The target is acyl carrier protein from Paenibacillus: MDPSQQIRELIIEVTKLEQDTPFSPDLPLSELGLHSMRVVELIVKLETAFDIEISDDVTVEDFQTLQHIISLVEGILNE

The starting design is a 73-residue helical minibinder: SEYEEYDEKKAEGMERAAEVLTDVDELKRLLKYVKIAIRLLQEEADEGDEFAKYIISRLEPVKEKLEEKIAAA

This is the structural model for those sequences.
């Protein structure tokens, strides 16, 4: 499956948006309500969905936009 | 607010999980999530968010408990 589409769906799920809500890959996800503990929830879901281990040194920047999250996940998958 | 209720509920869930989990790998995974949560909240707290400071104050004991349980395993 395309990681980009799956990551988008997980973001929608965590932020309680309507299914298929469109948003730019460059949109600051904080504008969609992705703050604080919701980021942790997203991390848990990403690790499960992609069977990966996200490092404990991740930052707010890593979760700023959809594109940043795609880059993080694809970077791990290509290790 | 809704965000504050969510954060508080998640912190409570982490507190309860730290009490009941015994498997070392599960304890280590929860510890990772607690550490990340504290770091992300710390950025908000540094900007003056008092609720973030409150949640951190709840999560620090959870972190300590998890570290103790892992060391004892």
């Amino acid at each position: 499956m395309d990681p980009s589409q799956q990551i988008r769906e997980l973001i929608i799920e965590v932020t309680k948006l309507e299914q298929d809500t469109p948003f730019s890959p460059d949109l600051p996800l904080s504008e969609l309500g992705l703050h604080s503990m919701r980021v942790v929830e997203l991390i848990v879901k990403l690790e499960t969905a992609f069977d990966i281990e996200i490092s404990d040194d991740v930052t707010v920047e890593d979760f700023q936009t959809l594109q940043h999250i795609i880059s993080l996940v694809e970077g791990i998958l290509n290790e | 607010s809704e965000y504050e209720e969510y954060d508080e509920k998640k912190a409570e869930g982490m507190e309860r999980a730290a009490e009941v989990l015994t498997d070392v790998d599960e304890l280590k995974r929860l510890l990772k999530y607690v550490k990340i949560a504290i770091r992300l909240l710390q950025e908000e707290a540094d900007e003056g968010d008092e609720f973030a400071k409150y949640i951190i104050s709840r999560l620090e004991p959870v972190k300590e408990k998890l570290e103790e349980k892992i060391a004892a395993a």

The site spans a target helix carrying S36, M37, V40, I43 and E47, an acidic loop from E53 to V58, and nearby V60. The binder's first helix lies by target M37, while its second runs along the target helix and loop. All structures and outcomes here are computed, and none has been checked by experiment. Each mutant makes one or two swaps in the parent, the best binder so far.

Q: What does R to N at position 39 do?

A: Binder R39, in the second helix, hydrogen-bonds to the backbone of target D56 and V58 and rests against D57. Predicted affinity is about the same, so the parent stays. N39 makes no lasting target contact, which suggests that the arginine's bonds bring little net benefit.

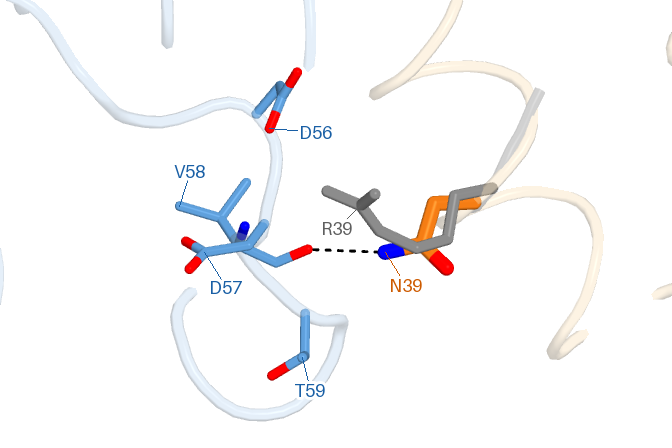
R to N at position 39, with the old side chain gray, the new one orange, and target D56, D57, V58 and T59 blue. Here and below, any dashes link polar atoms that lie close in one sampled model; the text counts only contacts that most of the models share.

Q: How about F to L at position 51?

A: Binder F51 sits in the third helix, outside the interface. The swap leaves predicted affinity essentially unchanged and is not kept. Leucine does not engage the target either.

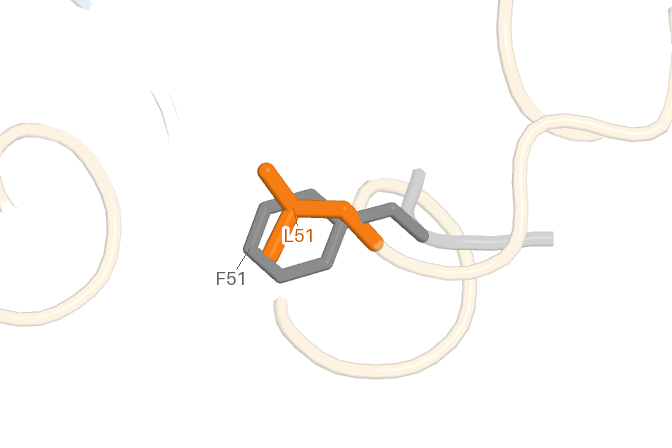
F to L at position 51, with no target residue near enough to draw.

Q: What happens with Y to R at position 3 and R to K at position 39?

A: Binder Y3, in the first helix, lies against target G33 and H35, while binder R39 holds the loop backbone. Predicted affinity is higher, and this mutant becomes the parent. R3 still touches target H35, K39 keeps the bonds to target D56 and V58, and binder K32 gains contact with target S55. Extra positive charge may suit this acidic target, but neither swap can be credited alone.

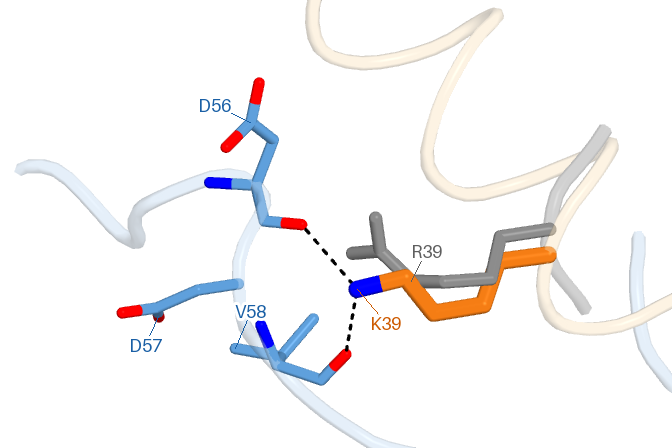
R to K at position 39, beside target D56, D57 and V58.

Q: And E to A at position 12 with S to A at position 57?

A: Neither binder E12, in the first helix, nor binder S57, in the third, has a regular partner on the target. With predicted affinity about level, the parent stands. Both alanines also remain outside the interface.

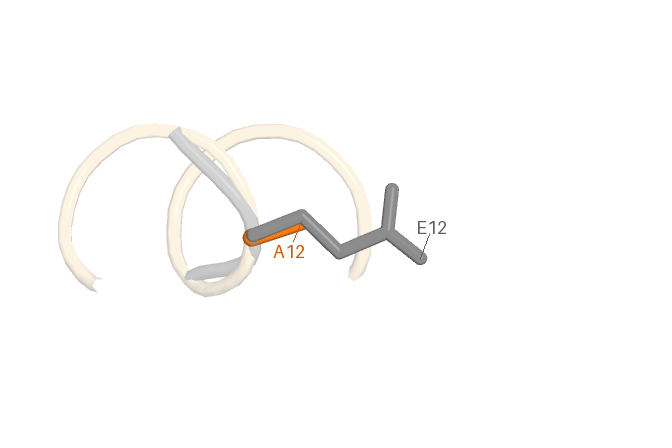
E to A at position 12, with no target residue in drawing range.

Q: What follows from Y to H at position 6 and K to R at position 32?

A: Binder Y6 lies against target M37 and R38 and hydrogen-bonds to E41. Binder K32 forms a salt bridge with target E47, bonds to the I54 backbone and lines I54, S55 and D56. The pair has lower predicted affinity and is dropped. H6 keeps the tyrosine's partners. R32 adds a salt bridge to target E53 but gives up the packing along I54 to D56, and binder L40 loses its backbone bond to target S36. A looser fit on the loop may be the cost, though the swaps are not separated.

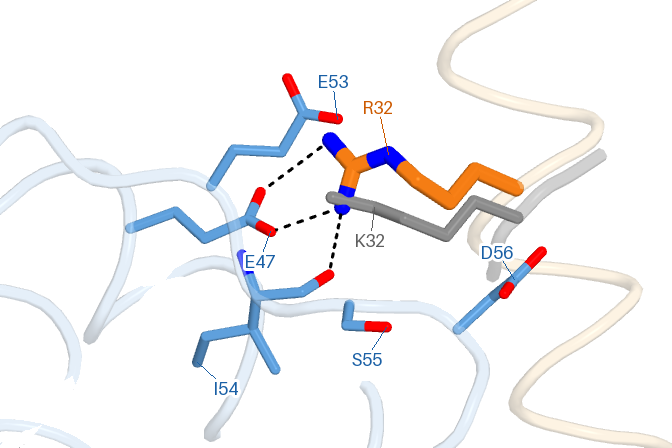
K to R at position 32, near target E47 and loop residues E53 to D56.

Q: How does R to Q at position 3 fare?

A: Binder R3 leans on target H35. Predicted affinity hardly moves, and arginine is retained. Q3 keeps that contact and hydrogen-bonds to target R38, while binder K10 gains target M37 and binder L40 loses target S36. A positive charge at position 3 therefore seems optional.

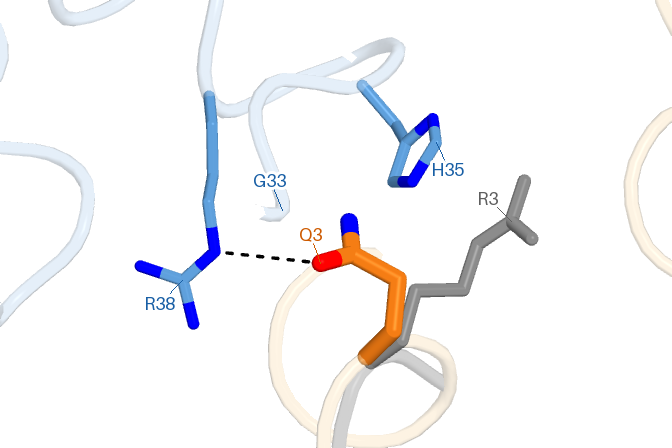
R to Q at position 3, with target G33, H35 and R38.

Q: What about K to F at position 10 plus K to E at position 39?

A: Binder K10 only grazes target M37 and E41, and binder K39 bonds to the loop backbone. Predicted affinity comes out lower, so both lysines stay. F10 settles against target M37, V40 and E41, but E39 scarcely reaches the loop, and binder K35 loses a salt bridge with target D56. Glutamate cannot donate lysine's hydrogen bonds and may be repelled by the acidic loop, although either swap could be responsible.

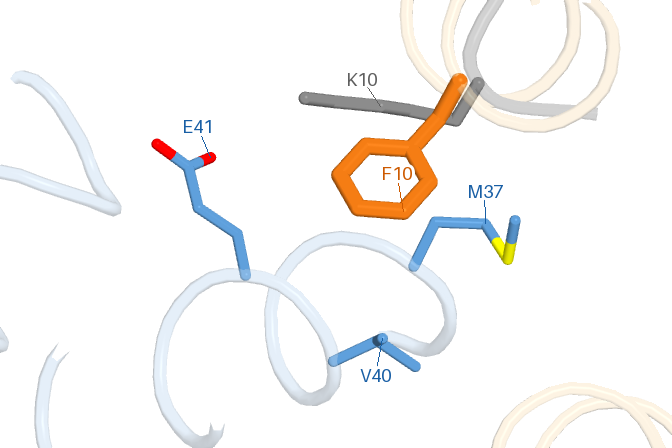
K to F at position 10, beside target M37, V40 and E41.

Q: Where do I to K at position 36 and K to H at position 39 lead?

A: Binder I36 nestles among target I43, D56 and V58, a helical turn from K39 and its bonds to the loop. Predicted affinity is far lower, and the mutant is set aside. K36 forms a salt bridge with target D56 and bonds to the I54 and S55 backbone, while H39 contacts target D57 and V58. Binder K32 loses its bond to the loop and much of its packing there. The new polar contacts probably fail to repay placing a charge in a hydrophobic spot, though the histidine may contribute.

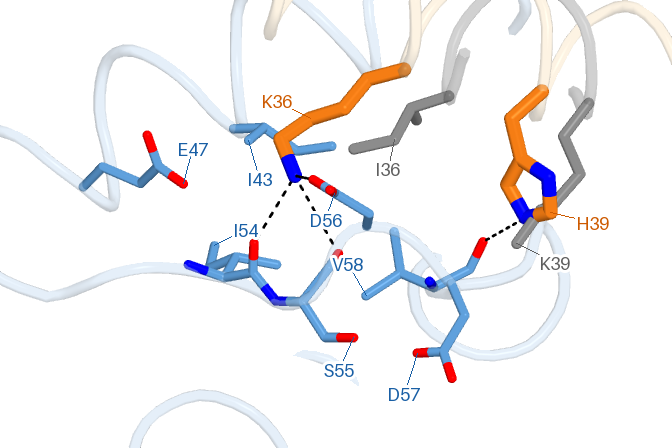
I to K at position 36 and K to H at position 39, among target I43, E47 and I54 to V58.

Q: What is the effect of L to N at position 40?

A: Binder L40 touches target S36, V39 and V60, and its backbone bonds to S36. This single swap gives lower predicted affinity, so leucine remains. N40 bonds to the target S36 backbone and still meets V39, but no longer V60. The target's valines likely favor a larger, nonpolar neighbor, and new hydrogen bonds from binder R3 and D7 do not make up the difference.

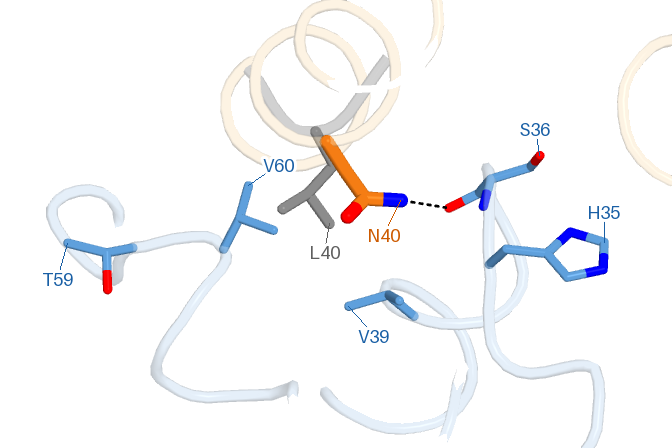
L to N at position 40, near target S36, V39 and V60.

Q: What does D to S at position 7 do?

A: Binder D7, in the first helix, sits against target M37. Predicted affinity is higher, making this mutant the parent. S7 keeps that contact, and binder K10 now packs against the methionine as binder L59 leaves it. Binder E2 gains a hydrogen bond to target H35, and binder K35 adds packing on target D56. A small, neutral side chain is plausibly easier than a carboxylate to bury beside methionine.

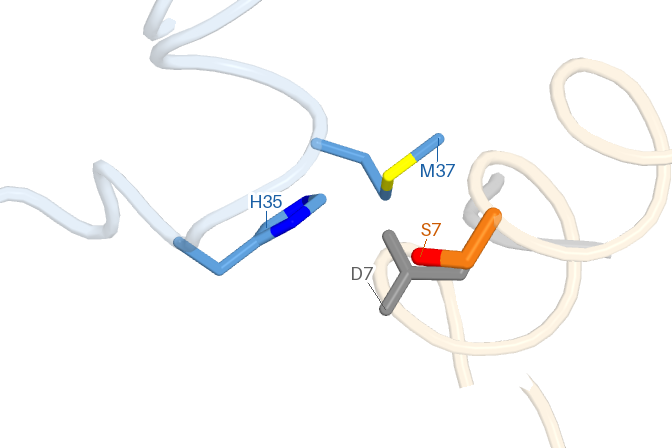
D to S at position 7, with target H35 and M37.

Q: How about R to L at position 29?

A: Binder R29, in the second helix, forms a salt bridge with target E47. There is no real change in predicted affinity, and the parent is kept. L29 has no stable target contact. The bridge may be dispensable because binder K32 and Y33 also engage that glutamate.

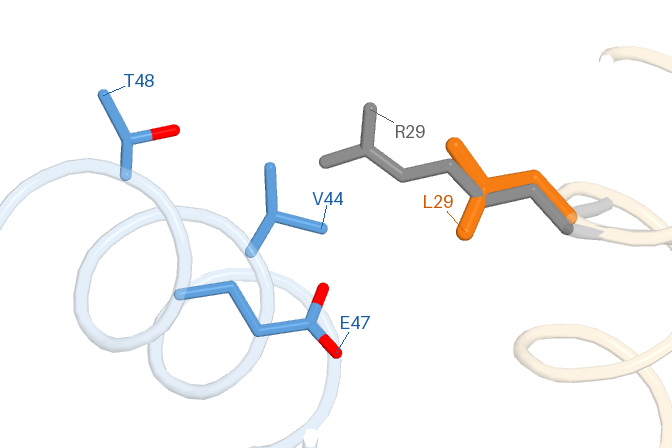
R to L at position 29, near target V44, E47 and T48.

Q: And R to F at position 3?

A: Binder R3 rests on target H35. Phenylalanine brings lower predicted affinity and is not adopted. It lies against target H35 and R38, but binder E2 loses its hydrogen bond and salt bridge to those residues. The ring may displace useful polar contacts, which would fit the earlier gain when tyrosine was replaced here alongside another swap.

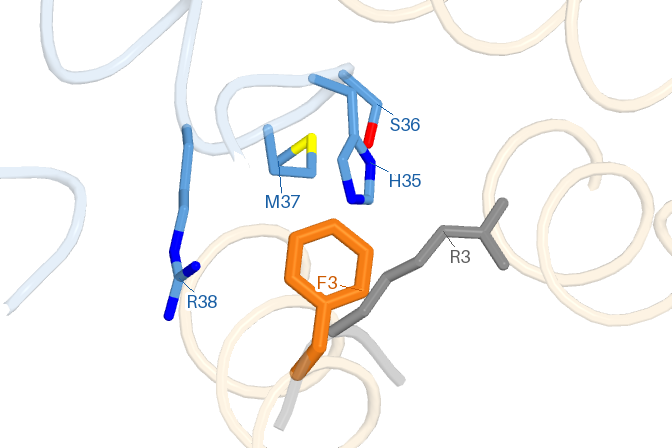
R to F at position 3, beside target H35, S36, M37 and R38.

Q: What happens with E to R at position 43 and E to Q at position 44?

A: Late in the second helix, binder E43 touches target V60, and binder E44 bonds to the side chain and backbone of target S36. Predicted affinity holds about steady, so neither swap carries forward. R43 keeps target V60 and adds a salt bridge with target E61. Q44 still bonds to target S36, but no longer to its backbone, and binder L40 loses its own bond to that serine. The gains and losses may cancel.

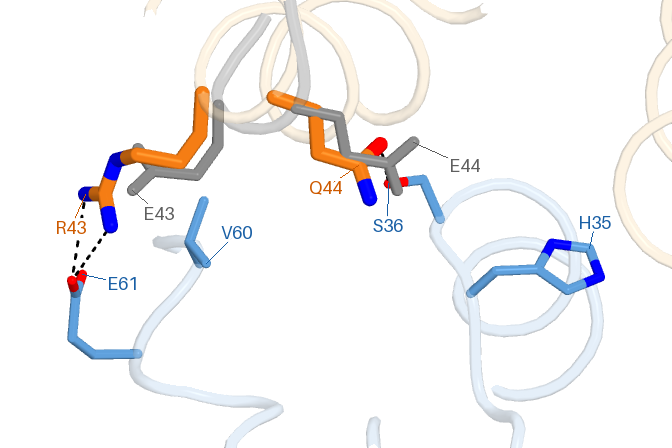
E to R at position 43 and E to Q at position 44, with target H35, S36, V60 and E61.

Q: What comes of Y to F at position 6 with I to D at position 36?

A: Binder Y6 contacts target M37, R38 and E41, while binder I36 fits against target I43, D56 and V58. The result is far lower predicted affinity, and the parent stays. The binder adopts a different pose, in which neither new residue holds on to the target. Aspartate is the likelier cause, since it puts negative charge by nonpolar side chains and target D56, but the loss of the tyrosine hydroxyl is not tested separately.

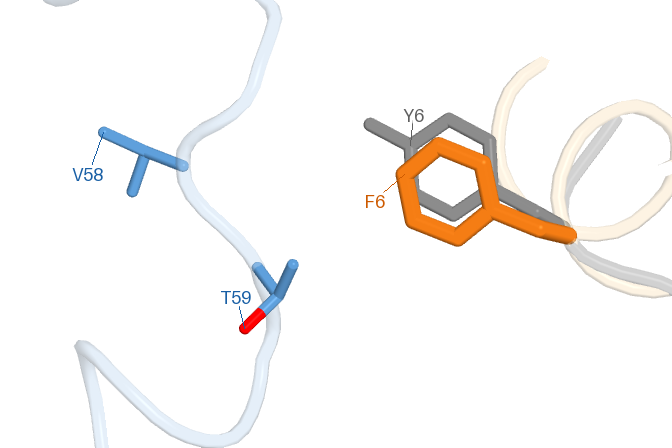
Y to F at position 6, with the old binder laid onto the new pose and target V58 and T59 drawn.

Q: How do K to M at position 32 and L to Q at position 40 fare?

A: Binder K32 links target E47 with the loop, and binder L40 covers target S36, V39 and V60. Predicted affinity is lower, so both are retained. M32 preserves the loop packing but lacks the salt bridge and backbone bond, while Q40 keeps the leucine's partners. The lost lysine bonds, a polar amide against valines, or both could explain the decline.

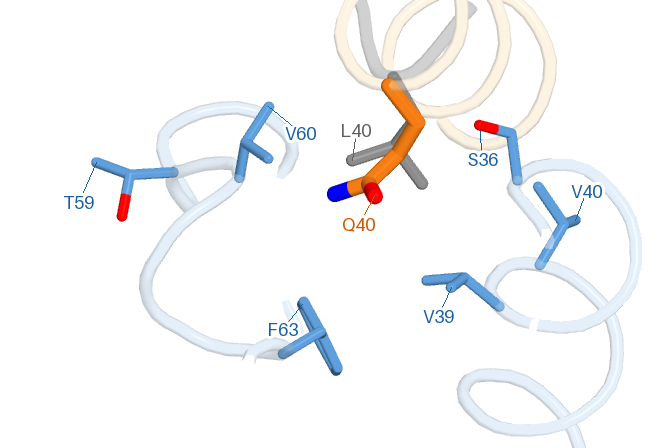
L to Q at position 40, among target S36, V39, V40, T59, V60 and F63.

Q: What does K to F at position 10 do by itself?

A: In this parent, binder K10 lies against target M37. The mutant shows lower predicted affinity and is discarded. F10 reaches target M37 and V40, and binder A37 and L41 also meet the methionine, while binder S7 loses it. The contacts do not clearly explain the drop. The result does suggest that glutamate at position 39 need not have caused the earlier paired loss.

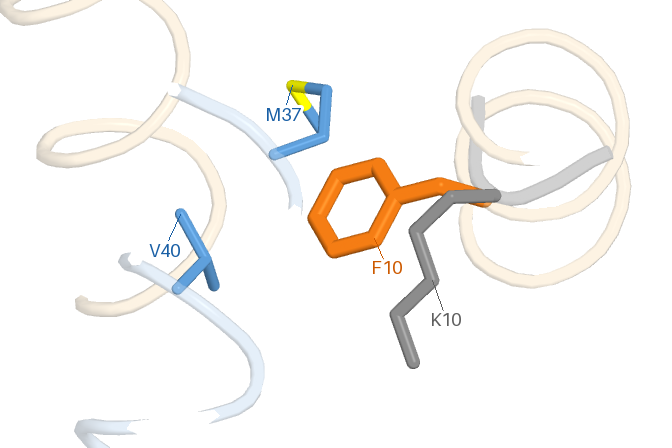
K to F at position 10, next to target M37 and V40.

Q: What about Y to E at position 6?

A: Binder Y6 covers target M37 and R38 and hydrogen-bonds to E41. Predicted affinity is much as before, leaving the parent in place. E6 instead forms salt bridges with target K16 and R38, and binder K10 pairs with target E41. These charge pairs appear to offset the loss of the ring and some contacts elsewhere.

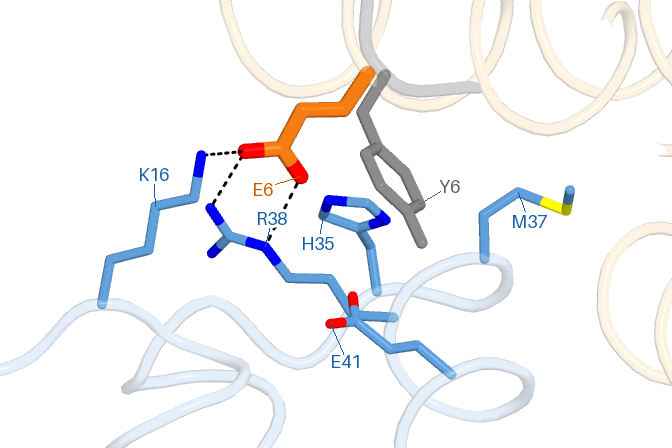
Y to E at position 6, with target K16, H35, M37, R38 and E41.

Q: What is the effect of Y to H at position 33?

A: Binder Y33 lies across target V40, V44 and E47 and hydrogen-bonds to that glutamate. Predicted affinity is similar, and tyrosine stays. H33 keeps target V44 and the hydrogen bond but loses V40, so a smaller polar ring seems sufficient.

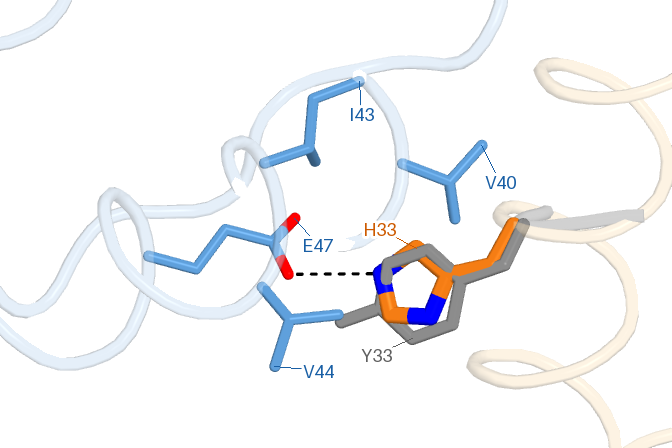
Y to H at position 33, beside target V40, I43, V44 and E47.

The best design overall carries Y to R at position 3, D to S at position 7 and R to K at position 39. Its modelled interface is confident, and its predicted affinity is far higher than the starting design's.

Its sequence is: SEREEYSEKKAEGMERAAEVLTDVDELKRLLKYVKIAIKLLQEEADEGDEFAKYIISRLEPVKEKLEEKIAAA

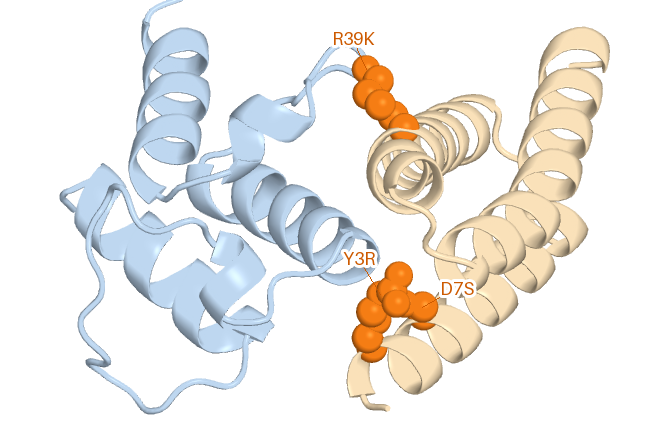
The final complex, with the target pale blue, the binder pale orange and the side chains that differ from the start as orange spheres.

The predictions favor a second helix with nonpolar side chains at binder position 36, against target I43 and V58, and position 40, against target V39 and V60. They also favor lysine at position 32, joining target E47 to the loop. Of these, only position 40 is tested alone, but both mutants with a charge at 36 suffer large losses. On the first helix, the predictions prefer small, neutral serine at 7 and lysine at 10 beside target M37, with a polar residue such as arginine or glutamine at 3.

Binder positions 6, 29, 33, 39, 43 and 44 each tolerate at least one alternative, and an added salt bridge is no guarantee of higher predicted affinity. The choices to avoid, on these predictions, are charge at 36, polar amides at 40, aspartate at 7 and phenylalanine at 3 or 10.